Shaping an antibody interface on the YdaS/YdaT antitoxin

An asparagine in a loop just beyond a helix is the most distinctive residue of this site on the YdaS/YdaT antitoxin from Pseudomonadota. It offers hydrogen bonding through both backbone and side chain, with leucines and a small serine and alanine close by. The binder is an antibody Fv. All structures and outcomes described here come from computational prediction, and none has been measured in an experiment.

Target sequence: MNLNQYLNEIENSNRFAKRIGVPLPSVSHWRHNKRQVPLAKALLIESATNGLVTRKELRPDDWQTWWPELAKKEQTDSEKAA

Starting design: VH: EVQLQQSGPELVKPGASVKISCKASGYISLDNFVHWVKQSHGKSLEWVGYTFPGIDFTGYNQKFKSKATLTLDNSSRTAYMELRSLTSEDSAVYYCVREPFGSSGFGQKYWGQGTTLTVSS VL: DIKMTQSPSSMYASLGERVTITCKASQGIYNLLSWFQQKPGKSPKTLIYRASKLLDGVPSRFSGSGSGQDYSLTISSLEYEDMGIYYCLQDLLNQSTFGAGTKLELK

Folding the sequences together gives this model.
């Protein structure tokens, strides 16, 4: 799921921002795609959401560049399933 | 195939502290959560918290926040749980639990063998 | 906190029977539910993760189902080695909570 969907369905932005220790405006900018989610915050958000909102979802255009080992794991898992 | 090896049983006095270790065999430190779970006599299970490699982030059950300190030493591939100000209510079996990190691995849980803690006067 | 209500607390079943154990969450948990088995004096062994996914090395007679608040573990044909206590676990919001367990005994 994406961050906006998570914040609508699971945990409101105010509680989420407090729980992960970030300003509420930062959460607002991220959920509306007004600012890119920083690499360390993408990891934090994935962890805080139990993987429901992934690093791939938060950084869809460049996640393979920053986490190439994650891309290798996905390729391997897809090949085994096939 | 032993993936997690916990330190042995502990018998300690009230008021003391104890540090329980959990070592991962074949573990690559960047890809796993390590959770801690308390199992009390009478079979109730409680989540204590977790450590997350790659960033300095530790999550606690609020009930255990003043009782436990969770750390991870990536160089030795060892997670630690320190329990302080021990009472008889802390007597339990404690498990470490490995959870792979990443889009294809999350939610899988692999349990250590457990560490029995006995707090007696 | 998300309460997990597990049913039944204990049951008897015969070899070869179909067995179903249920967990109900106090709110939707988005399939963030695991099932595990614990035999006396042993550590838990995970069977199912993310509601329906079988952990590698777990026999195919085990299956999980459900969504929202309602989840089930099914053993299609009970084997002798399946005796023990079964627990569910939810992981939503990094605040894991456990069901009280279901003791499965041979009839």
């Amino acid at each position: 799921m994406n961050l906006n969907q998570y914040l609508n369905e699971i945990e409101n932005s105010n509680r989420f921002a407090k729980r992960i220790g970030v300003p509420l405006p930062s959460v607002s900018h991220w959920r509306h795609n007004k600012r890119q989610v920083p690499l360390a915050k993408a990891l934090l958000i994935e962890s805080a959401t139990n993987g429901l909102v992934t690093r791939k979802e938060l950084r869809p255009d460049d996640w393979q560049t920053w986490w190439p080992e994650l891309a290798k794991k996905e390729q391997t898992d897809s090949e085994k399933a096939a | 195939e032993v993936q997690l090896q916990q330190s042995g049983p502990e018998l300690v006095k009230p008021g003391a502290s104890v540090k329980i270790s959990c070592k991962a065999s074949g573990y690559i430190s960047l890809d796993n959560f390590v959770h801690w779970v308390k199992q009390s006599h009478g079979k109730s299970l409680e989540w204590v918290g977790y450590t997350f490699p790659g960033i300095d982030f530790t999550g606690y059950n609020q009930k255990f926040k003043s009782k436990a300190t969770l750390t991870l030493d990536n160089s030795s591939r060892t997670a630690y749980m320190e329990l302080r100000s021990l009472t008889s209510e802390d007597s339990a079996v404690y498990y470490c639990v490995r959870e792979p990190f990443g889009s294809s691995g999350f939610g899988q849980k692999y349990w250590g063998q457990g560490t029995t803690l006995t707090v007696s006067s | 906190d998300i309460k997990m209500t597990q049913s039944p607390s204990s049951m008897y079943a015969s070899l070869g029977e179909r067995v179903t154990i249920t967990c109900k969450a106090s709110q939707g948990i988005y399939n963030l539910l695991s099932w595990f088995q614990q035999k006396p004096g042993k550590s838990p062994k995970t069977l199912i993760y993310r509601a329906s996914k079988l952990l590698d090395g777990v026999p195919s007679r085990f299956s999980g189902s459900g969504s929202g608040q309602d989840y089930s573990l099914t053993i299609s044909s009970l084997e002798y080695e399946d005796m023990g206590i079964y627990y569910c676990l939810q992981d939503l919001l990094n605040q894991s909570t456990f069901g009280a367990g279901t003791k499965l005994e041979l009839k």

Heavy and light chain residues carry the prefixes H: and L:, and target residues carry none. Numbering is sequential along each chain. At the start, the heavy chain covers the helix bearing L43, L44 and S47, while the light chain meets the asparagine, N50, along with L52, I10 and E11. Each round is compared with the parent sequence, the best design up to that point.

Round 1 makes the mutation L:L93→G, removing a CDR-L3 leucine that lies against E11. The variant scores far below the starting design. No reliable pose emerges, so the cause is uncertain, but glycine both removes the side chain and may loosen a loop that presents several contacting residues.

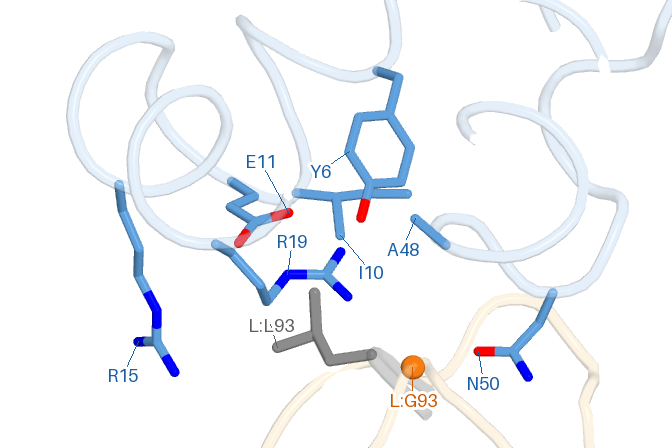
L:L93→G on the parent's pose near I10, E11 and N50, with the old side chain gray, the new residue orange and target residues blue. Here and below, any dashes link polar atoms that lie close in one sampled model; only those that persist from model to model count as bonds in the text.

Round 2 pairs H:F52→S, at a phenylalanine that grazes S47, with L:L32→G, at a CDR-L1 leucine resting on L52. Predicted binding is much weaker, and the antibody cannot be placed with confidence. Both mutations strip away hydrophobic surface, and either could be responsible.

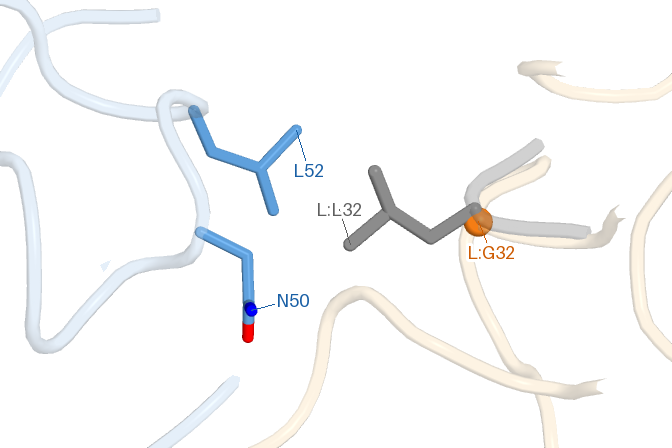
L:L32→G on the parent's pose, beside N50 and L52.

Round 3 combines H:F57→L, H:F101→H, H:F106→N and L:D91→F. The old heavy chain phenylalanines contact, in order, L44; L43, E46 and R55; and G51. The backbone of L:D91 hydrogen bonds to N50. The modelled interface improves, and this variant becomes the parent sequence. In a shifted pose, H:L57 meets I20, H:H101 has no stable partner and H:N106 only brushes N50. L:F91 keeps the backbone bond and also packs against N50. H:F33, H:F52 and H:S104 gain contacts with A48, L44 and E46 respectively, though H:S104 loses its bond to D77. Replacing a charge with a ring beside N50 may help, but no mutation can be credited separately.

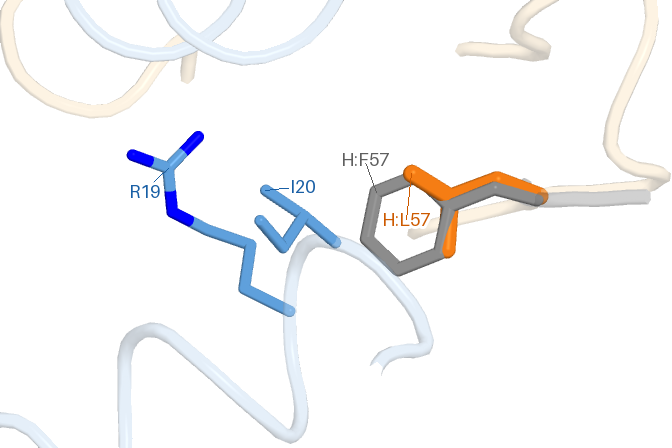
H:F57→L near R19 and I20, with the old binder laid onto the new pose.

Round 4 tests H:F33→Y, whose ring sits on S47 and A48, together with L:F91→S at N50. The pair is predicted to impair binding. The tyrosine keeps both contacts, while the serine retains only the backbone bond to N50. H:S104 also lets go of E46 and G51, and L:L93 leaves R19. Lost cover over N50 is one plausible cost, although the added hydroxyl may contribute.

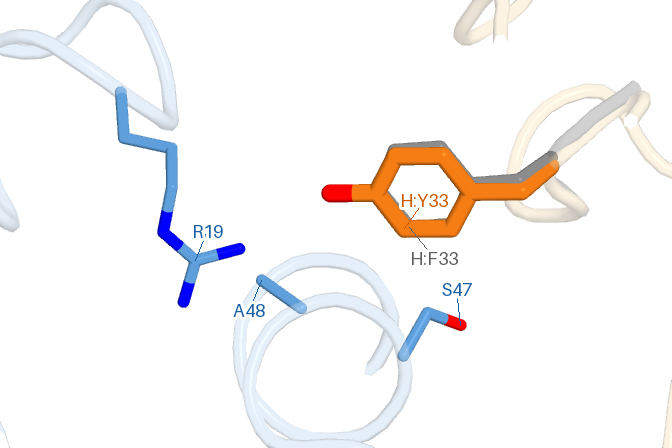
H:F33→Y with R19, S47 and A48.

Round 5 applies L:L93→G to the current parent sequence, where the leucine touches both E11 and R19. The variant is predicted to bind more weakly. Glycine makes only glancing contacts, and although H:Y50 gains a hydrogen bond to the R19 backbone, L:N94 loses its bond to that residue. The effect on a neighbour suggests that glycine unsettles CDR-L3.

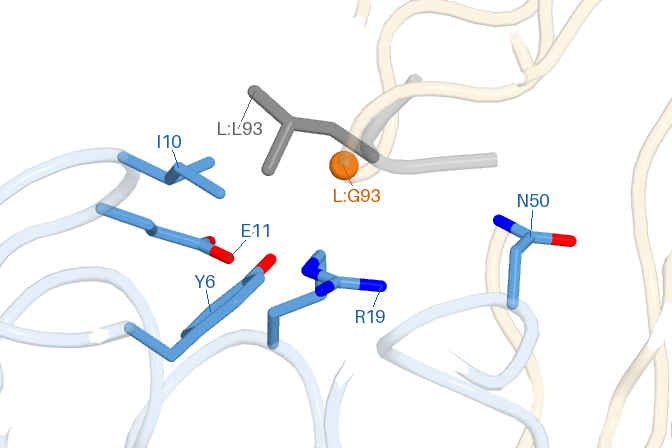
L:L93→G among Y6, I10, E11, R19 and N50.

In round 6, H:I55→P replaces a CDR-H2 residue packed against L44, and L:L92→I alters one in faint contact with I10 and N50. The modelled interface deteriorates sharply. L:I92 does settle against I10, but the proline merely skims I20, K41 and L44, and H:S104 loses its backbone bond with G51. Proline may distort CDR-H2, though the branched isoleucine could also strain CDR-L3.

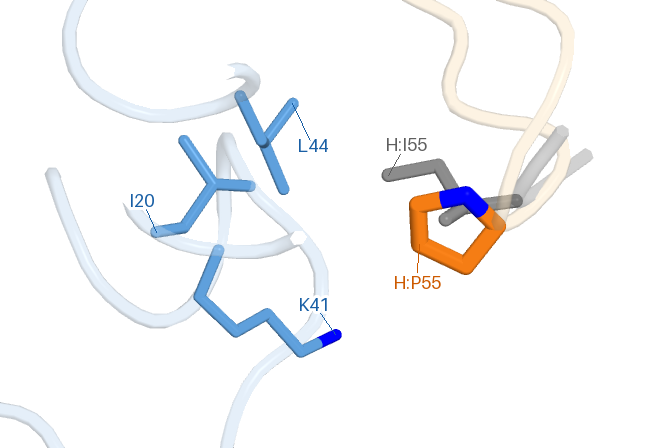
H:I55→P with I20, K41 and L44.

Round 7 brings together H:N32→Y, H:G105→H, L:L93→G and L:N94→G. Both heavy chain residues lightly touch S47, and H:G105 also grazes N50. L:L93 lies on E11 and R19, and L:N94 hydrogen bonds to R19 and N50. This design scores below the parent sequence. Neither new ring finds a steady partner, the glycines keep only marginal contacts, and H:S104 loses E46 and G51. Trading hydrogen bonds for a more flexible loop probably accounts for part of the loss.

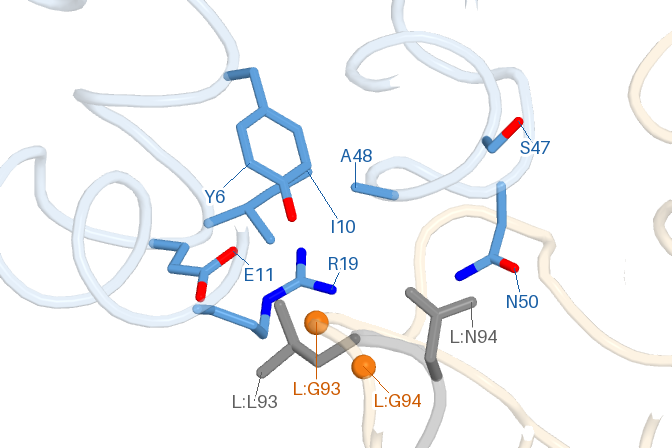
L:L93→G and L:N94→G near E11, R19, S47 and N50.

Round 8 enlarges two residues through H:S104→H and L:Y30→W. The serine packs against E46 and shares a backbone hydrogen bond with G51, and the tyrosine covers I10 and L52. Predicted binding weakens. Tryptophan keeps those contacts and extends to M1 and E9, but the histidine is left brushing L70 and K73. H:H101 gains S47, while contacts with A48, I20 and R19 are lost elsewhere. The space beside E46 and G51 may suit only a small residue in this pose.

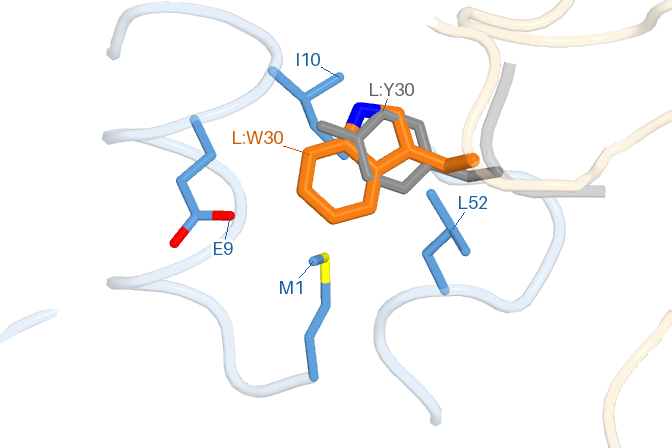
L:Y30→W with M1, E9, I10 and L52.

Round 9 introduces H:F52→I and H:I55→G, both at residues touching L44, along with L:L32→P and L:R50→M. The leucine lies on N50 and L52, and the arginine hydrogen bonds to the N50 backbone. Together they are predicted to impair binding severely, and no credible pose remains. Methionine cannot replace the arginine's bond, and glycine and proline may reshape their loops, but these effects cannot be separated.

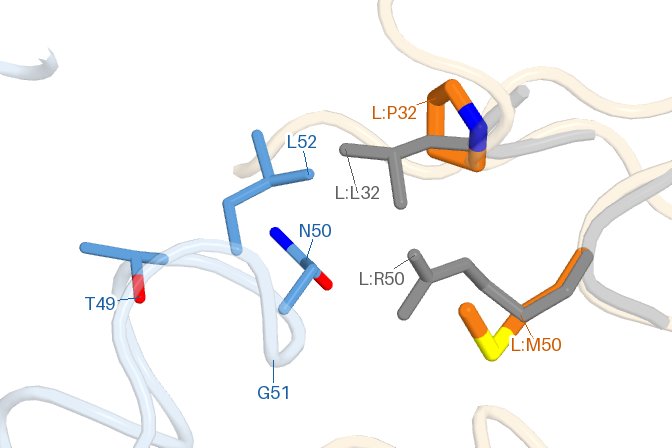
L:L32→P and L:R50→M on the parent's pose, beside T49, N50, G51 and L52.

Round 10 makes the mutations H:Y50→F, H:L57→V, L:Y30→W and L:L32→M. The first position grazes R19, the second packs against I20, and the light chain pair shares L52 while touching I10 and N50 respectively. Although each mutation is chemically conservative, the variant scores far below the parent sequence. There is no dependable pose to explain this; two altered neighbours may crowd each other over L52.

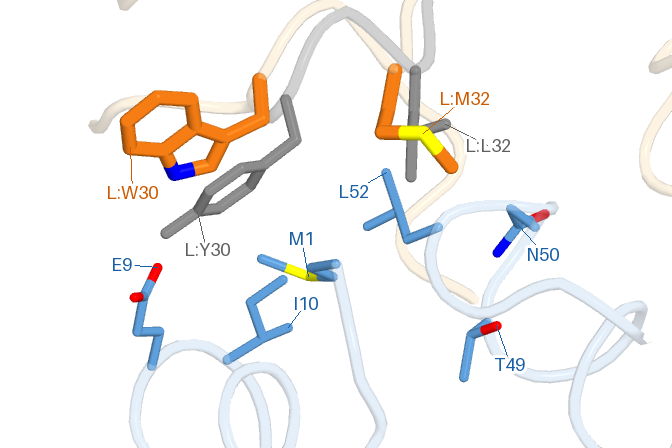
L:Y30→W and L:L32→M on the parent's pose, near I10, N50 and L52.

Round 11 comprises H:Y50→S near R19, H:L57→F at I20, H:S104→Q at E46 and G51, and L:F91→Y at N50. The modelled interface deteriorates. L:Y91 preserves the N50 contacts, but H:S50 has no steady partner, H:F57 moves to R19, H:Q104 moves to K73, and L:N94 loses its bond to R19. As in round 8, a larger residue in place of H:S104 leaves E46 and G51, which may contribute.

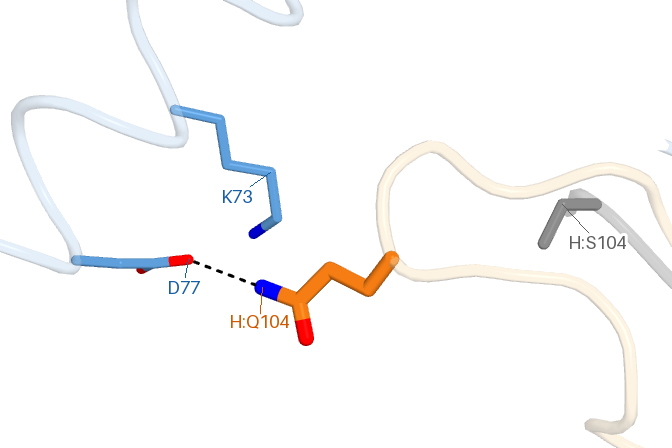
H:S104→Q with K73 and D77, the old binder laid onto the new pose.

Round 12 couples H:F33→M, over S47 and A48, with L:L32→H, over N50 and L52. The design is predicted to bind far more weakly and has no trustworthy pose. A polar ring may be a poor partner for L52, and a flexible methionine may cover the helix less well than phenylalanine.

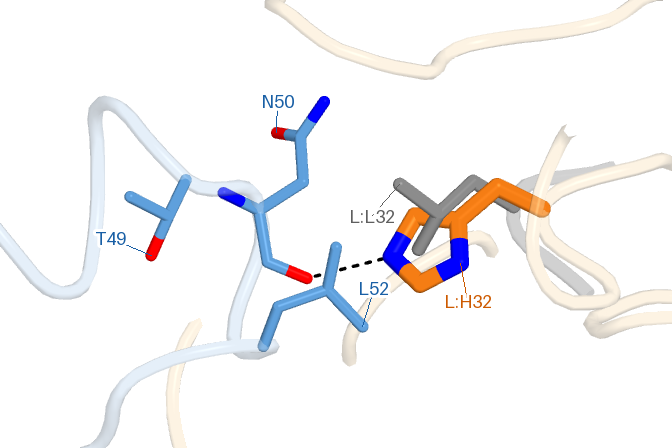
L:L32→H with T49, N50 and L52.

Round 13 isolates H:F33→Y, adding a hydroxyl to the ring on S47 and A48. On its own, the mutation is predicted to impair binding. The tyrosine hydrogen bonds to the S47 backbone, but the pose shifts and contact with A48 goes. H:F52, H:L57 and H:S104 lose L44, I20 and E46 respectively, while the light chain gains contacts with M1 and I10. The new bond apparently does not repay the lost packing. Since tyrosine also fails to help in round 4, where the packing on S47 and A48 survives, the hydroxyl itself may be unwelcome.

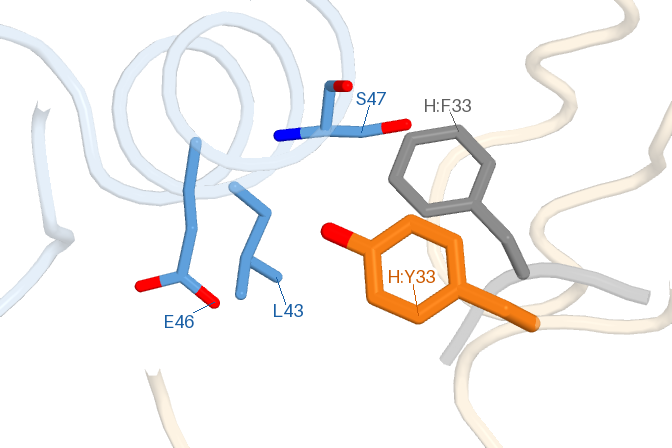
H:F33→Y with L43, E46 and S47, the old binder laid onto the new pose.

Round 14 changes two residues that have no stable target contact, through H:D31→E and H:H101→F, the latter restoring the starting residue. The variant scores above the parent sequence and replaces it. In a shifted pose, H:E31 packs against L43 and forms a salt bridge with R55, while H:F101 spreads over E46, S47, N50 and G51. H:I55 gains L43, and H:L57 trades I20 for L44 and S47, although H:F33 loses A48 and H:F52 loses L44. Glutamate's extra reach and phenylalanine's nonpolar face both plausibly help, but their shares are unknown.

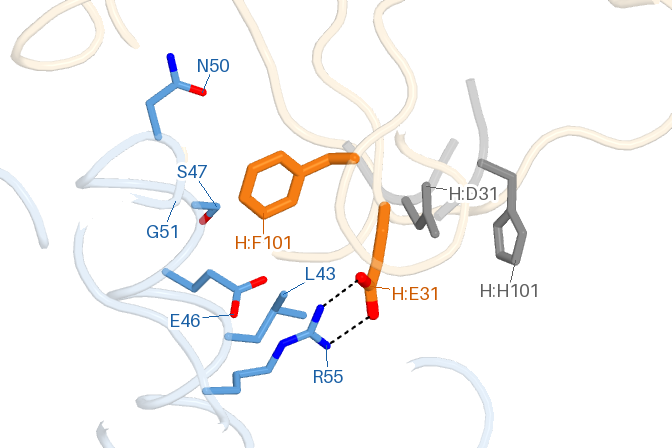
H:H101→F and H:D31→E with L43, E46, S47, N50, G51 and R55, the old binder laid onto the new pose.

Round 15 applies H:F52→V at S47, H:G105→Y at the fringe near K73, L:L32→G at L52, and L:N94→D, whose asparagine lies on A48 and hydrogen bonds to the S47 and A48 backbone. Predicted binding falls steeply, leaving no convincing pose. Aspartate lacks the amide that can donate to backbone carbonyls, and glycine again uncovers L52, but any of the mutations could be at fault.

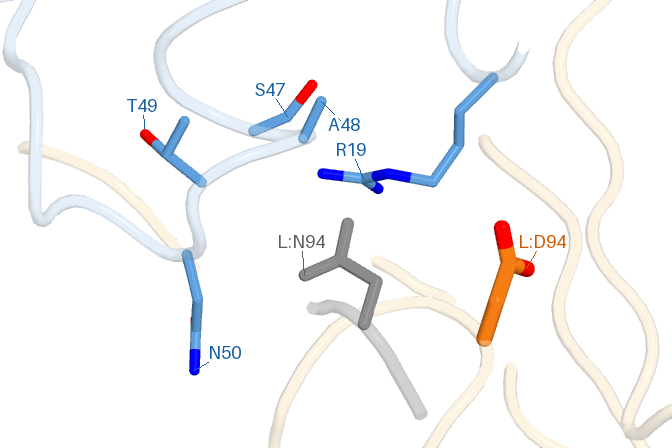
L:N94→D on the parent's pose, near R19, S47, A48 and N50.

Round 16 tests L:L93→A, where the leucine now contacts I10 and E11. The variant scores about level with the parent sequence, which is retained. Alanine only brushes Y6, R19 and A48, so the leucine's packing seems dispensable here. The earlier glycine losses may therefore reflect backbone flexibility, although those rounds have different parents.

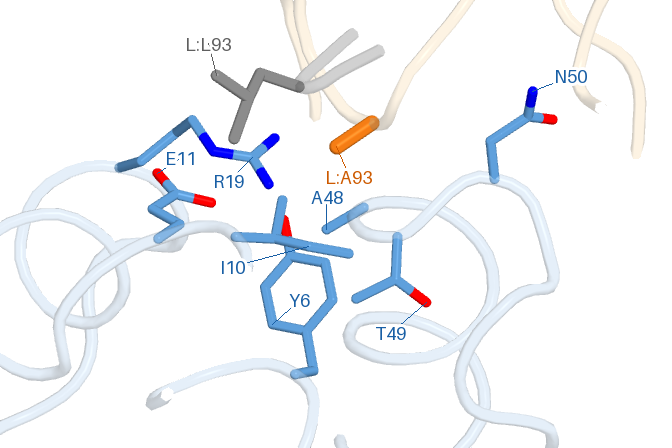
L:L93→A among Y6, I10, E11, R19 and A48.

Round 17 makes the single mutation H:I55→S at an isoleucine lying on L43 and L44. The design is predicted to bind more tightly and becomes the parent sequence. Serine gives up L43, stays against L44 and hydrogen bonds to S47. A small polar side chain seems to suit this spot, where a hydroxyl sits beside the leucines.

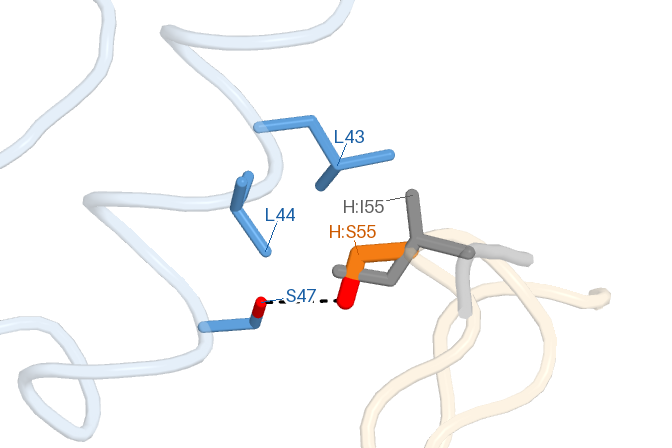
H:I55→S with L43, L44 and S47.

Round 18 tries H:S55→L, replacing the serine that touches L44 and bonds to S47. The modelled interface deteriorates, so the serine stays. Leucine regains L43 and keeps L44 but cannot make the hydrogen bond, supporting the inference that this bond is worth more than added hydrophobic bulk.

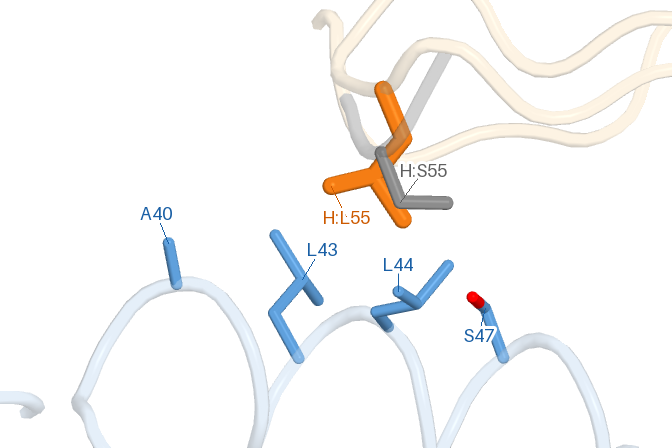
H:S55→L with A40, L43, L44 and S47.

The best design is that of round 17, which scores far above the start and has a confidently predicted interface. It carries H:D31→E, H:I55→S, H:F57→L, H:F106→N and L:D91→F.

Final design: VH: EVQLQQSGPELVKPGASVKISCKASGYISLENFVHWVKQSHGKSLEWVGYTFPGSDLTGYNQKFKSKATLTLDNSSRTAYMELRSLTSEDSAVYYCVREPFGSSGNGQKYWGQGTTLTVSS VL: DIKMTQSPSSMYASLGERVTITCKASQGIYNLLSWFQQKPGKSPKTLIYRASKLLDGVPSRFSGSGSGQDYSLTISSLEYEDMGIYYCLQFLLNQSTFGAGTKLELK

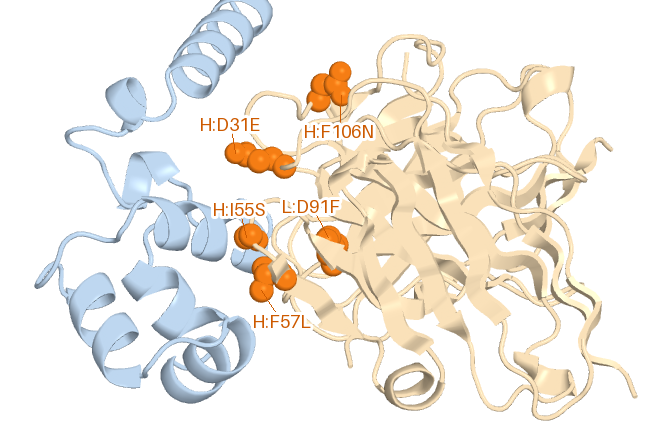
The final complex, with the target pale blue, the binder pale orange and side chains that differ from the start as orange spheres.

The predictions favor a binder that covers the stretch from L43 to L52 with nonpolar side chains and a few well-placed polar groups. On the heavy chain, this means phenylalanines at H:33, H:52 and H:101 around S47, leucine at H:57 over L44 and A48, a small hydroxyl at H:55 bonding to S47, and glutamate at H:31 reaching R55. On the light chain, L:Y30 and L:L32 cover L52, L:Y30 and L:L92 meet I10, and L:F91 and L:R50 hold N50, while the amide of L:N94 suits the helix's final turn. Of these, only the preferences at H:33 and H:55 rest on single mutations.

The predictions disfavor tyrosine at H:33, aliphatic bulk at H:55 and glycine at L:93, where alanine is tolerated. Replacing L:L32, enlarging H:S104 and putting proline into the contact loops are also best avoided, although each is tested only alongside other mutations.